A lone tyrosine stood out in the leucine-rich site on the target, a ribbon-helix-helix CopG domain-containing protein from Acidobacteriota. The site was mostly helical, and a 75-residue minibinder lay against it with two helices of its own.

Target sequence: MIDAASTIEQRLAPVRGREQRSRSVATRFTRAEESLLLQAARAKGKNLREWAREVLLSAASDSASKEADPLFTEVQALRLLLVNTLEPLLRGEKMTPEQFREMLRYVKTNKHKAASDALTSYMQKGVDQP

Starting binder: NKLEELKYIYAVLEDNQEEFQEIIEILEEALEKADDDDTIENAKLDLPIAKFAVKVSKKALKKERKEIKKEMAKQ

In silico complex, binder last:
């Protein structure tokens, strides 16, 4: 039986408490690693804990929003579409409506990866970047 | 480094625009010289898409050029 104190505590427990910083993750660093982290945090005017939390949350968020530039992504989508429609043309093959529909689906599914790969490939090919 | 990222994006877009122009040339040649209906139909489908891709890439290049200029002014 859940007593009333337990139910009230759950309701009165701050929504902030479950969303607040009640969890921790621990890891170990070498002295050299710690020095680098402290230096980076101080450059941002933050203590190590504040800085680390910000970086980790940003990294978790950035992997999803790295391809948030819709114009660049749409250029990659158009490139992907054209490259795939050009192949049947060069072979003299008619593109059926079903093939085109499948190609549109493929482009929608893969445009974000294509955008990411394009930047990664170029960075690796051109080490003398700006 | 944000400036470096912007320059990479710009370089990719330049390559894309060059590719689109090359595709347009291929499609225009196909419309002029192809003697089979399937190739002509495919080229008629793709040509407006390729021309639109050039317009979009031009807009993207203009946007990235402005972003690069703004970032350089910070440094």
């Amino acid at each position: 039986m859940i007593d009333a104190a337990s139910t009230i505590e759950q309701r009165l427990a701050p929504v902030r408490g479950r969303e607040q910083r009640s969890r921790s993750v621990a890891t170990r660093f070498t002295r050299a690693e710690e020095s680098l982290l402290l230096q980076a945090a101080r450059a941002k005017g933050k203590n190590l804990r504040e800085w680390a939390r910000e970086v980790l949350l940003s990294a978790a968020s950035d992997s999803a929003s790295k391809e948030a530039d819709p114009l660049f992504t749409e250029v990659q989508a158009l490139r992907l579409l054209l490259v795939n429609t050009l192949e049947p043309l060069l072979r003299g093959e008619k593109m059926t409506p079903e093939q085109f529909r499948e190609m549109l689906r493929y482009v929608k599914t893969n445009k974000h990866k294509a955008a990411s790969d394009a930047l990664t490939s170029y960075m690796q090919k051109g080490v003398d970047q700006p | 480094n944000k400036l470096e990222e912007l320059k990479y994006i710009y370089a990719v877009l330049e390559d894309n625009q060059e590719e689109f122009q090359e595709i347009i040339e291929i499609l225009e040649e196909a419309l002029e010289k192809a003697d089979d209906d399937d190739t002509i139909e495919n080229a008629k489908l793709d040509l407006p898409i390729a021309k639109f891709a050039v317009k979009v890439s031009k807009k993207a290049l203009k946007k990235e050029r402005k972003e690069i200029k703004k970032e350089m002014a910070k440094q």

All structures and effects described here came from a structural model, so they are plausible predictions that no measurement has verified. Each step made two swaps in the working design, the best binder up to that point, and was compared with it. Swapped residues always belonged to the binder, and the residues they touched to the target.

## Step 1: K7V and D15E

Both swaps fell in helix 1, where K7 had no steady partner and D15 only grazed target Y122. Computed binding stayed level, and the starting design was kept. Neither new residue held a steady contact, which probably explained the lack of effect.

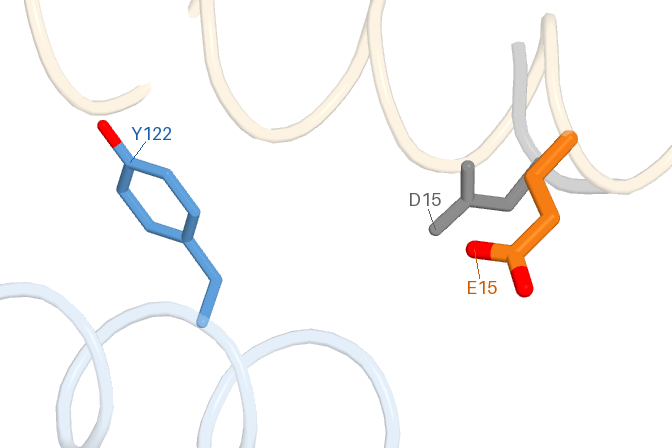
D15E beside target Y122, with the old side chain in gray, the new one in orange and the target in blue. Only one of the repeated predictions is pictured each time, with dashes for its possible hydrogen bonds; some don't hold up in repeat predictions, and the text doesn't count them.

## Step 2: Y8H and N16E

In helix 1, Y8 lay against target Y122 and M123, while N16 touched V75 and hydrogen-bonded to Q76. The pair was expected neither to help nor to hurt, and was set aside. H8 kept Y122 and hydrogen-bonded to the L119 backbone; E16 kept the Q76 bond and met R79. The new contacts may have offset those lost.

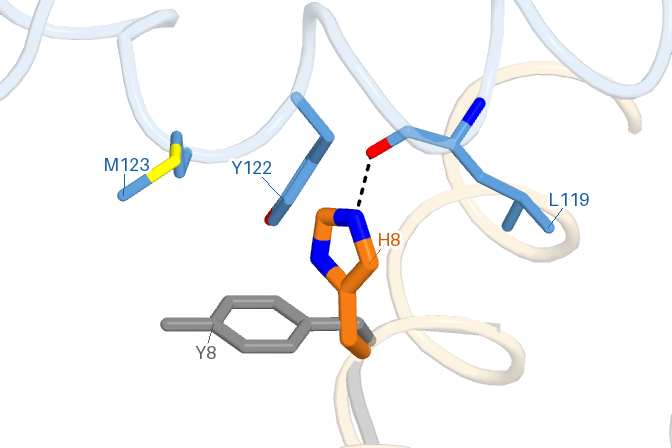
Y8H among target L119, Y122 and M123, with the old binder laid onto the new pose.

## Step 3: K7I and I9W

K7 had no regular contact, whereas I9, also in helix 1, rested on target F72 and L119. Computed binding fell sharply, and the swaps were dropped. The variant could not be placed reliably on the target. Tryptophan may have been too bulky beside F72, though its effect was not isolated.

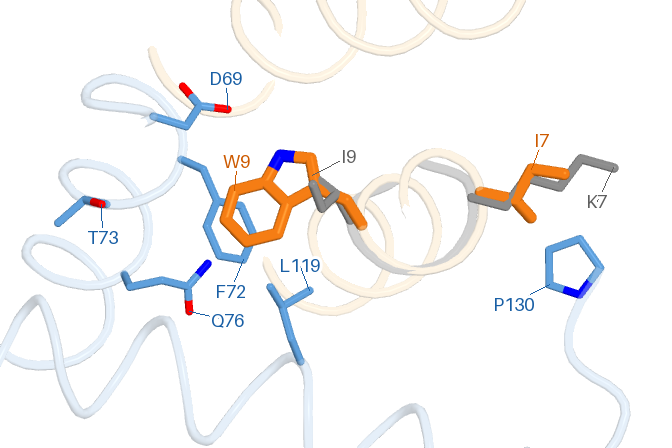
I9W and K7I, laid onto the earlier pose, with target F72, Q76 and L119.

## Step 4: N42F and K59H

In helix 2, N42 touched target L89 and hydrogen-bonded to the E93 backbone, and K59 brushed L71. Predicted affinity hardly moved, so the working design stood. F42 lay against L89 and M95, and H59 settled on L71. Added nonpolar contact perhaps just repaid the lost hydrogen bond.

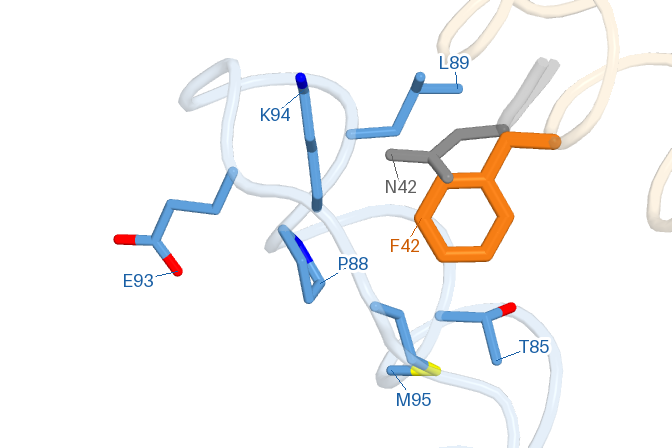
N42F near target L89, E93 and M95.

## Step 5: F20E and A30V

F20 of helix 1 sat among target V75, R79 and L82, while A30 scarcely reached L89. These swaps were expected to hurt badly and were discarded. No trustworthy bound arrangement emerged. A likely cost was replacing an aromatic ring with a charge in a largely greasy patch, even with R79 nearby.

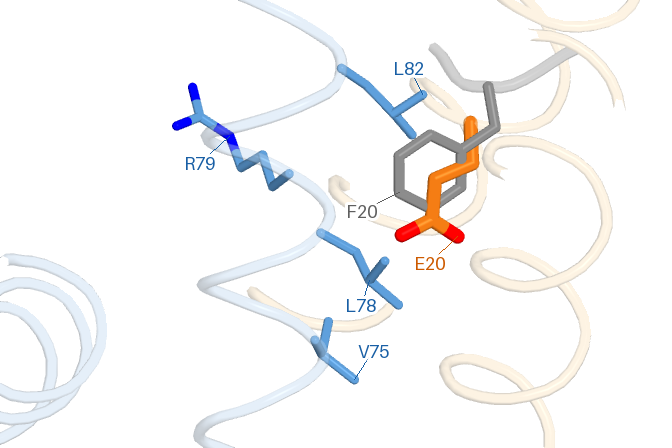
F20E among target V75, L78, R79 and L82.

## Step 6: V12I and A30Y

V12 of helix 1 nestled against target F72, A118 and Y122, and A30 skimmed L89. Computed binding was about the same, and neither swap was kept. I12 added L119, and Y30 reached L89 and L90. Binder I9, I26 and T39 lost contacts, however, suggesting that packing had merely been redistributed.

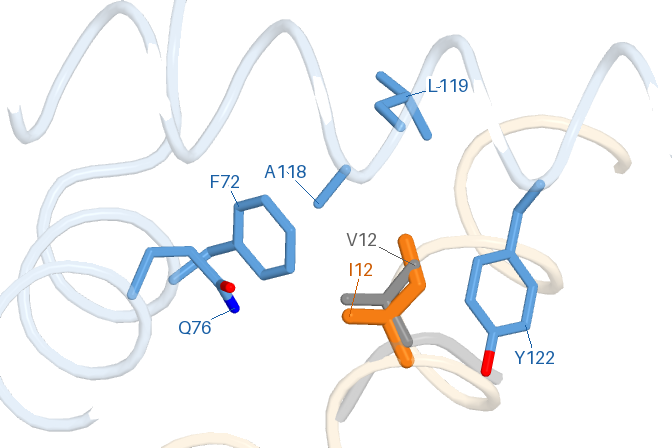
V12I with target F72, A118, L119 and Y122.

## Step 7: E4N and V56A

E4 of helix 1 had no steady partner, and V56 of helix 2 leaned on target L78. No real change in affinity was expected, and the working design remained. N4 stayed free, while A56 only grazed L71, V75 and L78. The valine's contact apparently contributed little.

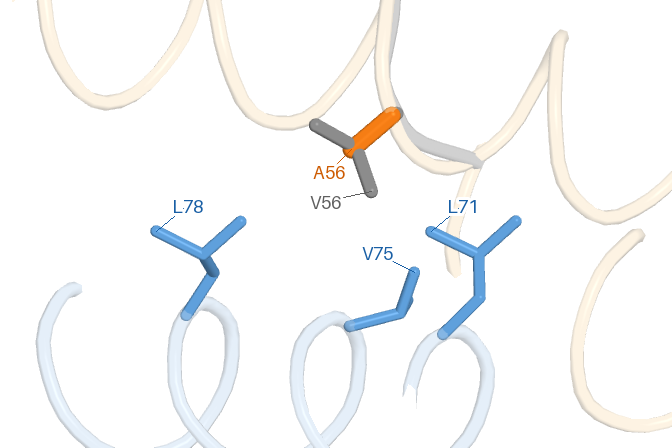
V56A near target L71, V75 and L78.

## Step 8: Y8L and I23M

In helix 1, Y8 touched target Y122 and M123, while I23 only just reached L82 and L86. Computed binding went up, and both swaps entered the working design.

L8 retained the tyrosine's partners and added L119. M23 made full contact with L82 and L86, and binder L27 also met L86. Methionine's longer, flexible chain plausibly closed a gap that branched isoleucine had left, but either swap could have supplied the gain.

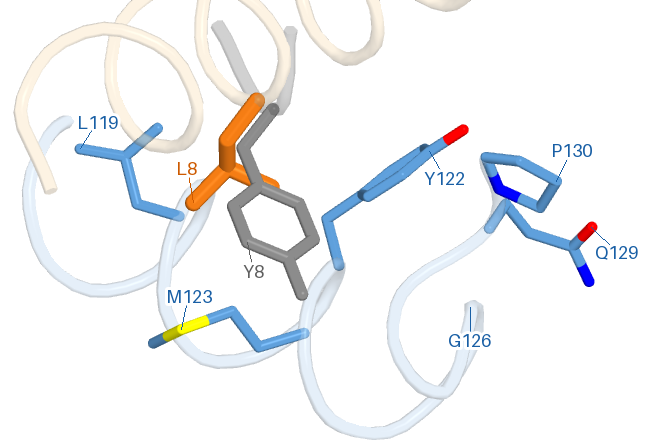
Y8L beside target L119, Y122 and M123.

## Step 9: V12I and A43F

V12 lay against target F72, A118 and Y122, and A43 of helix 2 brushed L89. The pair left computed binding essentially unchanged and was not carried forward. I12 again added L119, and F43 covered L89 and L90, but binder A11, I26 and T39 lost contacts. As in step 6, a ring near L89 seemed to trade one contact for another.

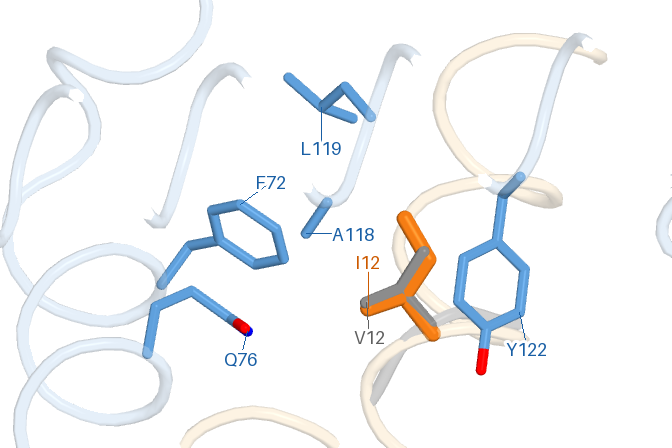
V12I among target F72, A118, L119 and Y122.

## Step 10: V12Q and F20W

V12 faced target F72, A118 and Y122; F20 faced V75, R79 and L82. The swaps were expected to reduce affinity greatly and were rejected. The variant's position on the target was uncertain. Glutamine may have been too polar for its surroundings, tryptophan too large, or both.

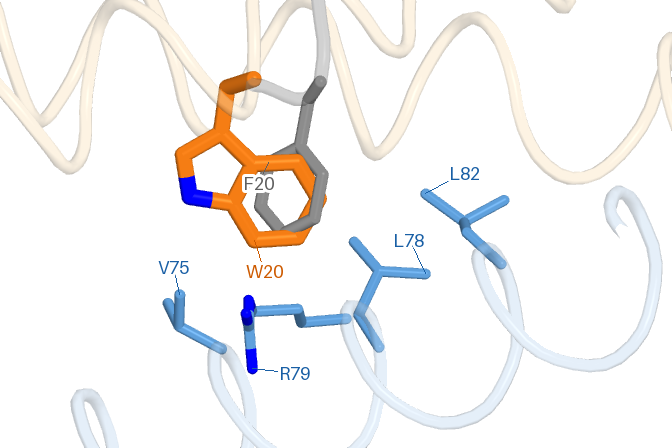
F20W with target V75, L78, R79 and L82.

## Step 11: L13V and L45F

L13 of helix 1 spanned target F72 and V75, and L45 of helix 2 touched F100. Computed binding went down, so both leucines stayed. V13 reached only F72, while F45 still met F100. The shorter valine's loss of V75 was a plausible cause, although a poor fit of F45 could not be excluded.

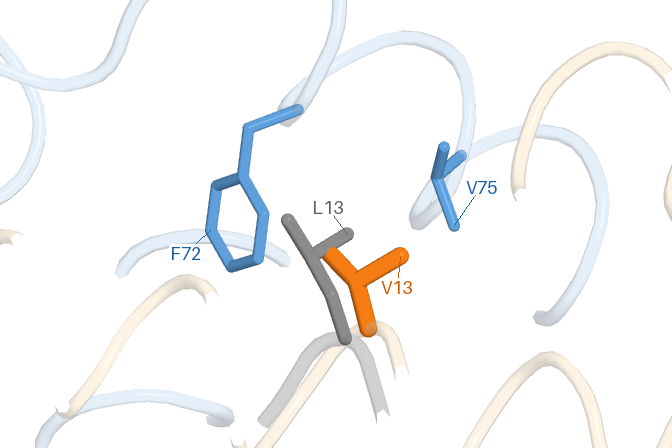
L13V beside target F72 and V75.

## Step 12: L27F and D46E

L27 of helix 1 rested on target L86, and D46 of helix 2 hydrogen-bonded to T85. This pair was expected to hurt and was dropped. Both new residues kept those partners, but binder L45 lost target F100 and binder I49 lost target L81. The larger side chains may have nudged helix 2 out of place.

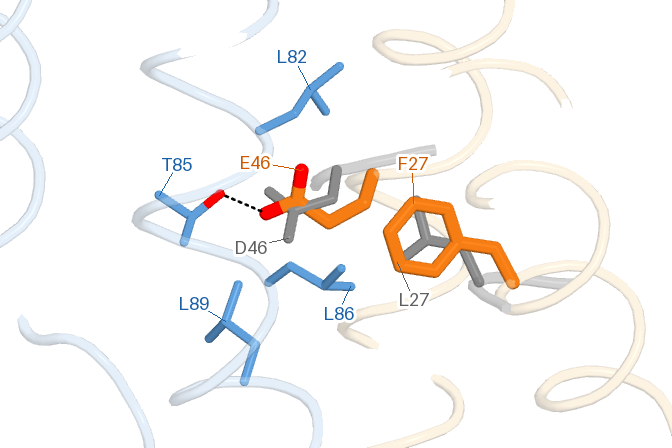
D46E and L27F with target L82, T85, L86 and L89.

## Step 13: D15F and A50S

D15 lightly touched target Y122 and K125, while A50 of helix 2 sat against L82. Predicted affinity dropped steeply, and the working design was retained. With no dependable bound structure, contacts could not explain the result. Serine's hydroxyl may have suited the leucine poorly, or the new ring may have disturbed the fit near Y122.

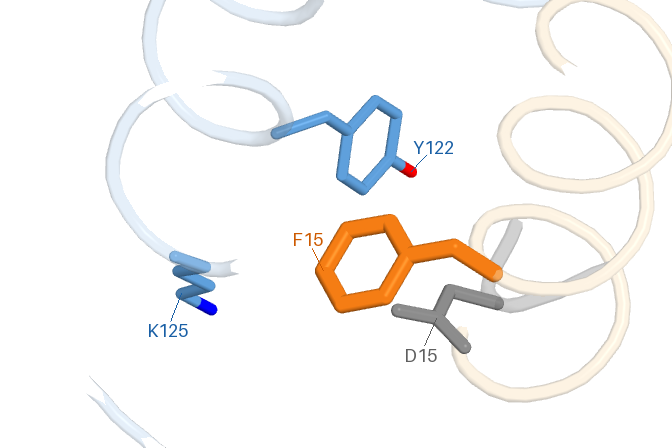
D15F near target Y122 and K125.

## Step 14: V12E and S57D

V12 contacted target F72, A118 and Y122, and S57 of helix 2 grazed V75. Computed binding went far down, and both swaps were discarded. E12 kept F72 and A118 but lost Y122, and D57 pressed on V75. Binder L8 also lost target L119, and binder N16 its bond to Q76. Both carboxylates faced nonpolar residues, where shedding water was probably costly.

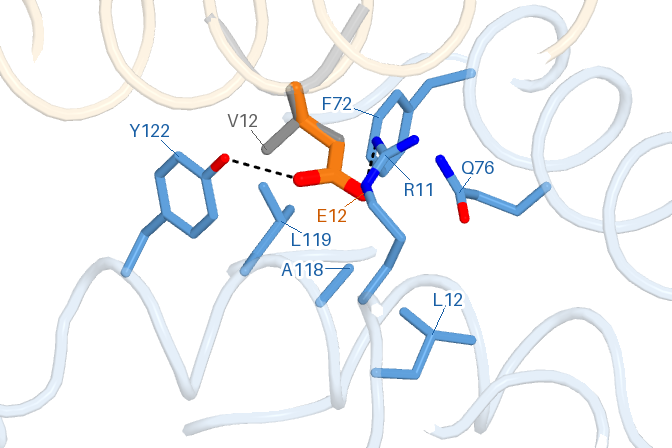
V12E among target F72, A118, L119 and Y122.

## Step 15: D38H and K59Y

In helix 2, D38 lay against target K94, and K59 skimmed L71. Affinity was expected to hold steady, and the swaps were left out. H38 still touched K94, and Y59 rested on L71. As in step 4, a ring at position 59 added contact without evident benefit.

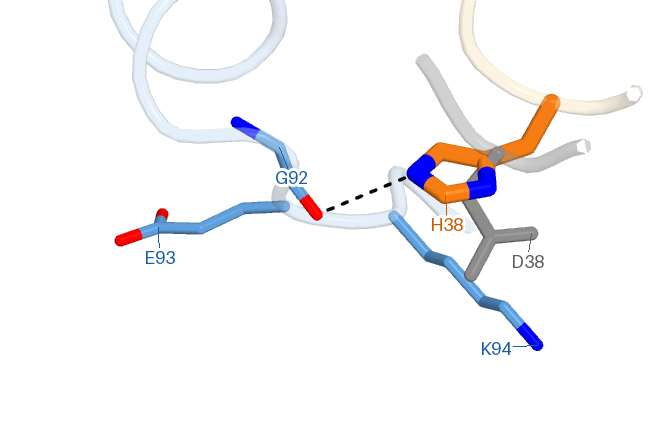
D38H beside target G92, E93 and K94.

## Step 16: A53V and E64D

In helix 2, A53 touched target L78, and E64 sat near the like charge of D69. Together the swaps were expected to reduce affinity, so neither was adopted. D64 had no steady contact, and V53 reached L78 and L82, but binder N16, I26 and L45 lost packing. Valine's extra bulk may have wedged the surfaces apart, outweighing any relief from repulsion.

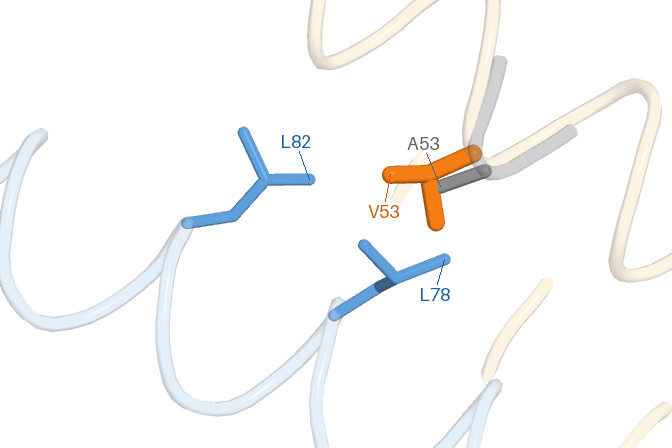
A53V with target L78 and L82.

## Step 17: E5M and T39L

E5 of helix 1 had no lasting contact, and T39 of helix 2 touched target L89. The pair was expected to enhance affinity and joined the working design.

M5 met A64, and L39 lay against G92. Binder I9 gained target A68, and binder D15 gained P14 and a salt bridge to R16, while binder I26 and N42 lost some packing. The nonpolar swaps seemed to extend the interface at its edges, though their shares could not be separated.

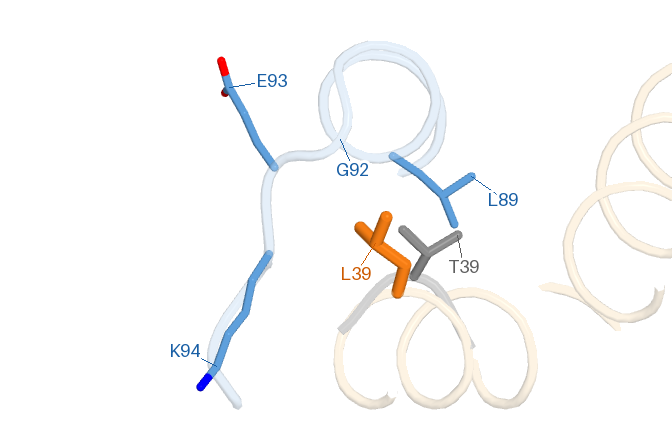
T39L near target L89, G92 and K94, with the old binder laid onto the new pose.

## Step 18: I9K and D46I

I9 rested on target A68 and F72, and D46 hydrogen-bonded to T85. Computed binding declined, and the swaps were not kept. K9 held F72 and formed a salt bridge with D69, while I46 exchanged the T85 bond for L86 and L89. Binder M5 and D15 lost their recently gained contacts. The new interactions apparently failed to repay those surrendered.

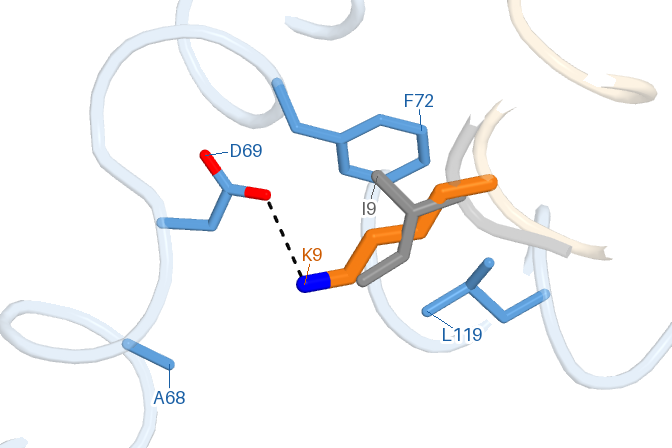
I9K among target A68, D69, F72 and L119.

## The resulting design

The best design came from step 17 and carried E5M, Y8L, I23M and T39L. Its computed binding was far above that of the start, and its interface was predicted with confidence.

Final binder: NKLEMLKLIYAVLEDNQEEFQEMIEILEEALEKADDDDLIENAKLDLPIAKFAVKVSKKALKKERKEIKKEMAKQ

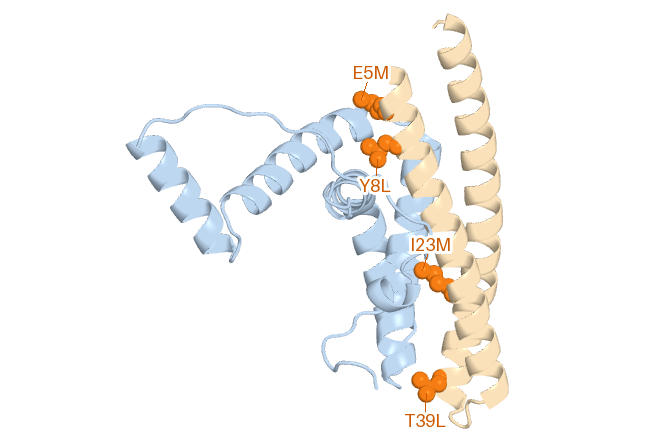
The whole final complex, with the target in pale blue, the binder in pale orange and the side chains that differ from the start as orange spheres.

The predictions favored a closely fitted nonpolar face, although paired swaps left each position's role an inference. On binder helix 1, that meant medium aliphatic side chains at 8, 9, 12 and 13 against target F72, V75, L119 and Y122, phenylalanine at 20, and methionine at 23 toward L82 and L86. On helix 2, it meant alanines at 50 and 53 against target L82 and L78, with aspartate at 46 bonding to T85. Methionine at 5 and leucine at 39 extended the edges, and salt bridges to target R16, R18, D69, R79 and K94 bordered the face.

The predictions disfavored pairs that put charged or polar groups at binder positions 9, 12, 20 or 50, or a charge at 57. They also disfavored those that put tryptophan at 9 or 20, shortened 13, replaced the aspartate at 46, or enlarged 53. Added rings at 30, 42, 43 and 59 made new contacts but brought no computed gain.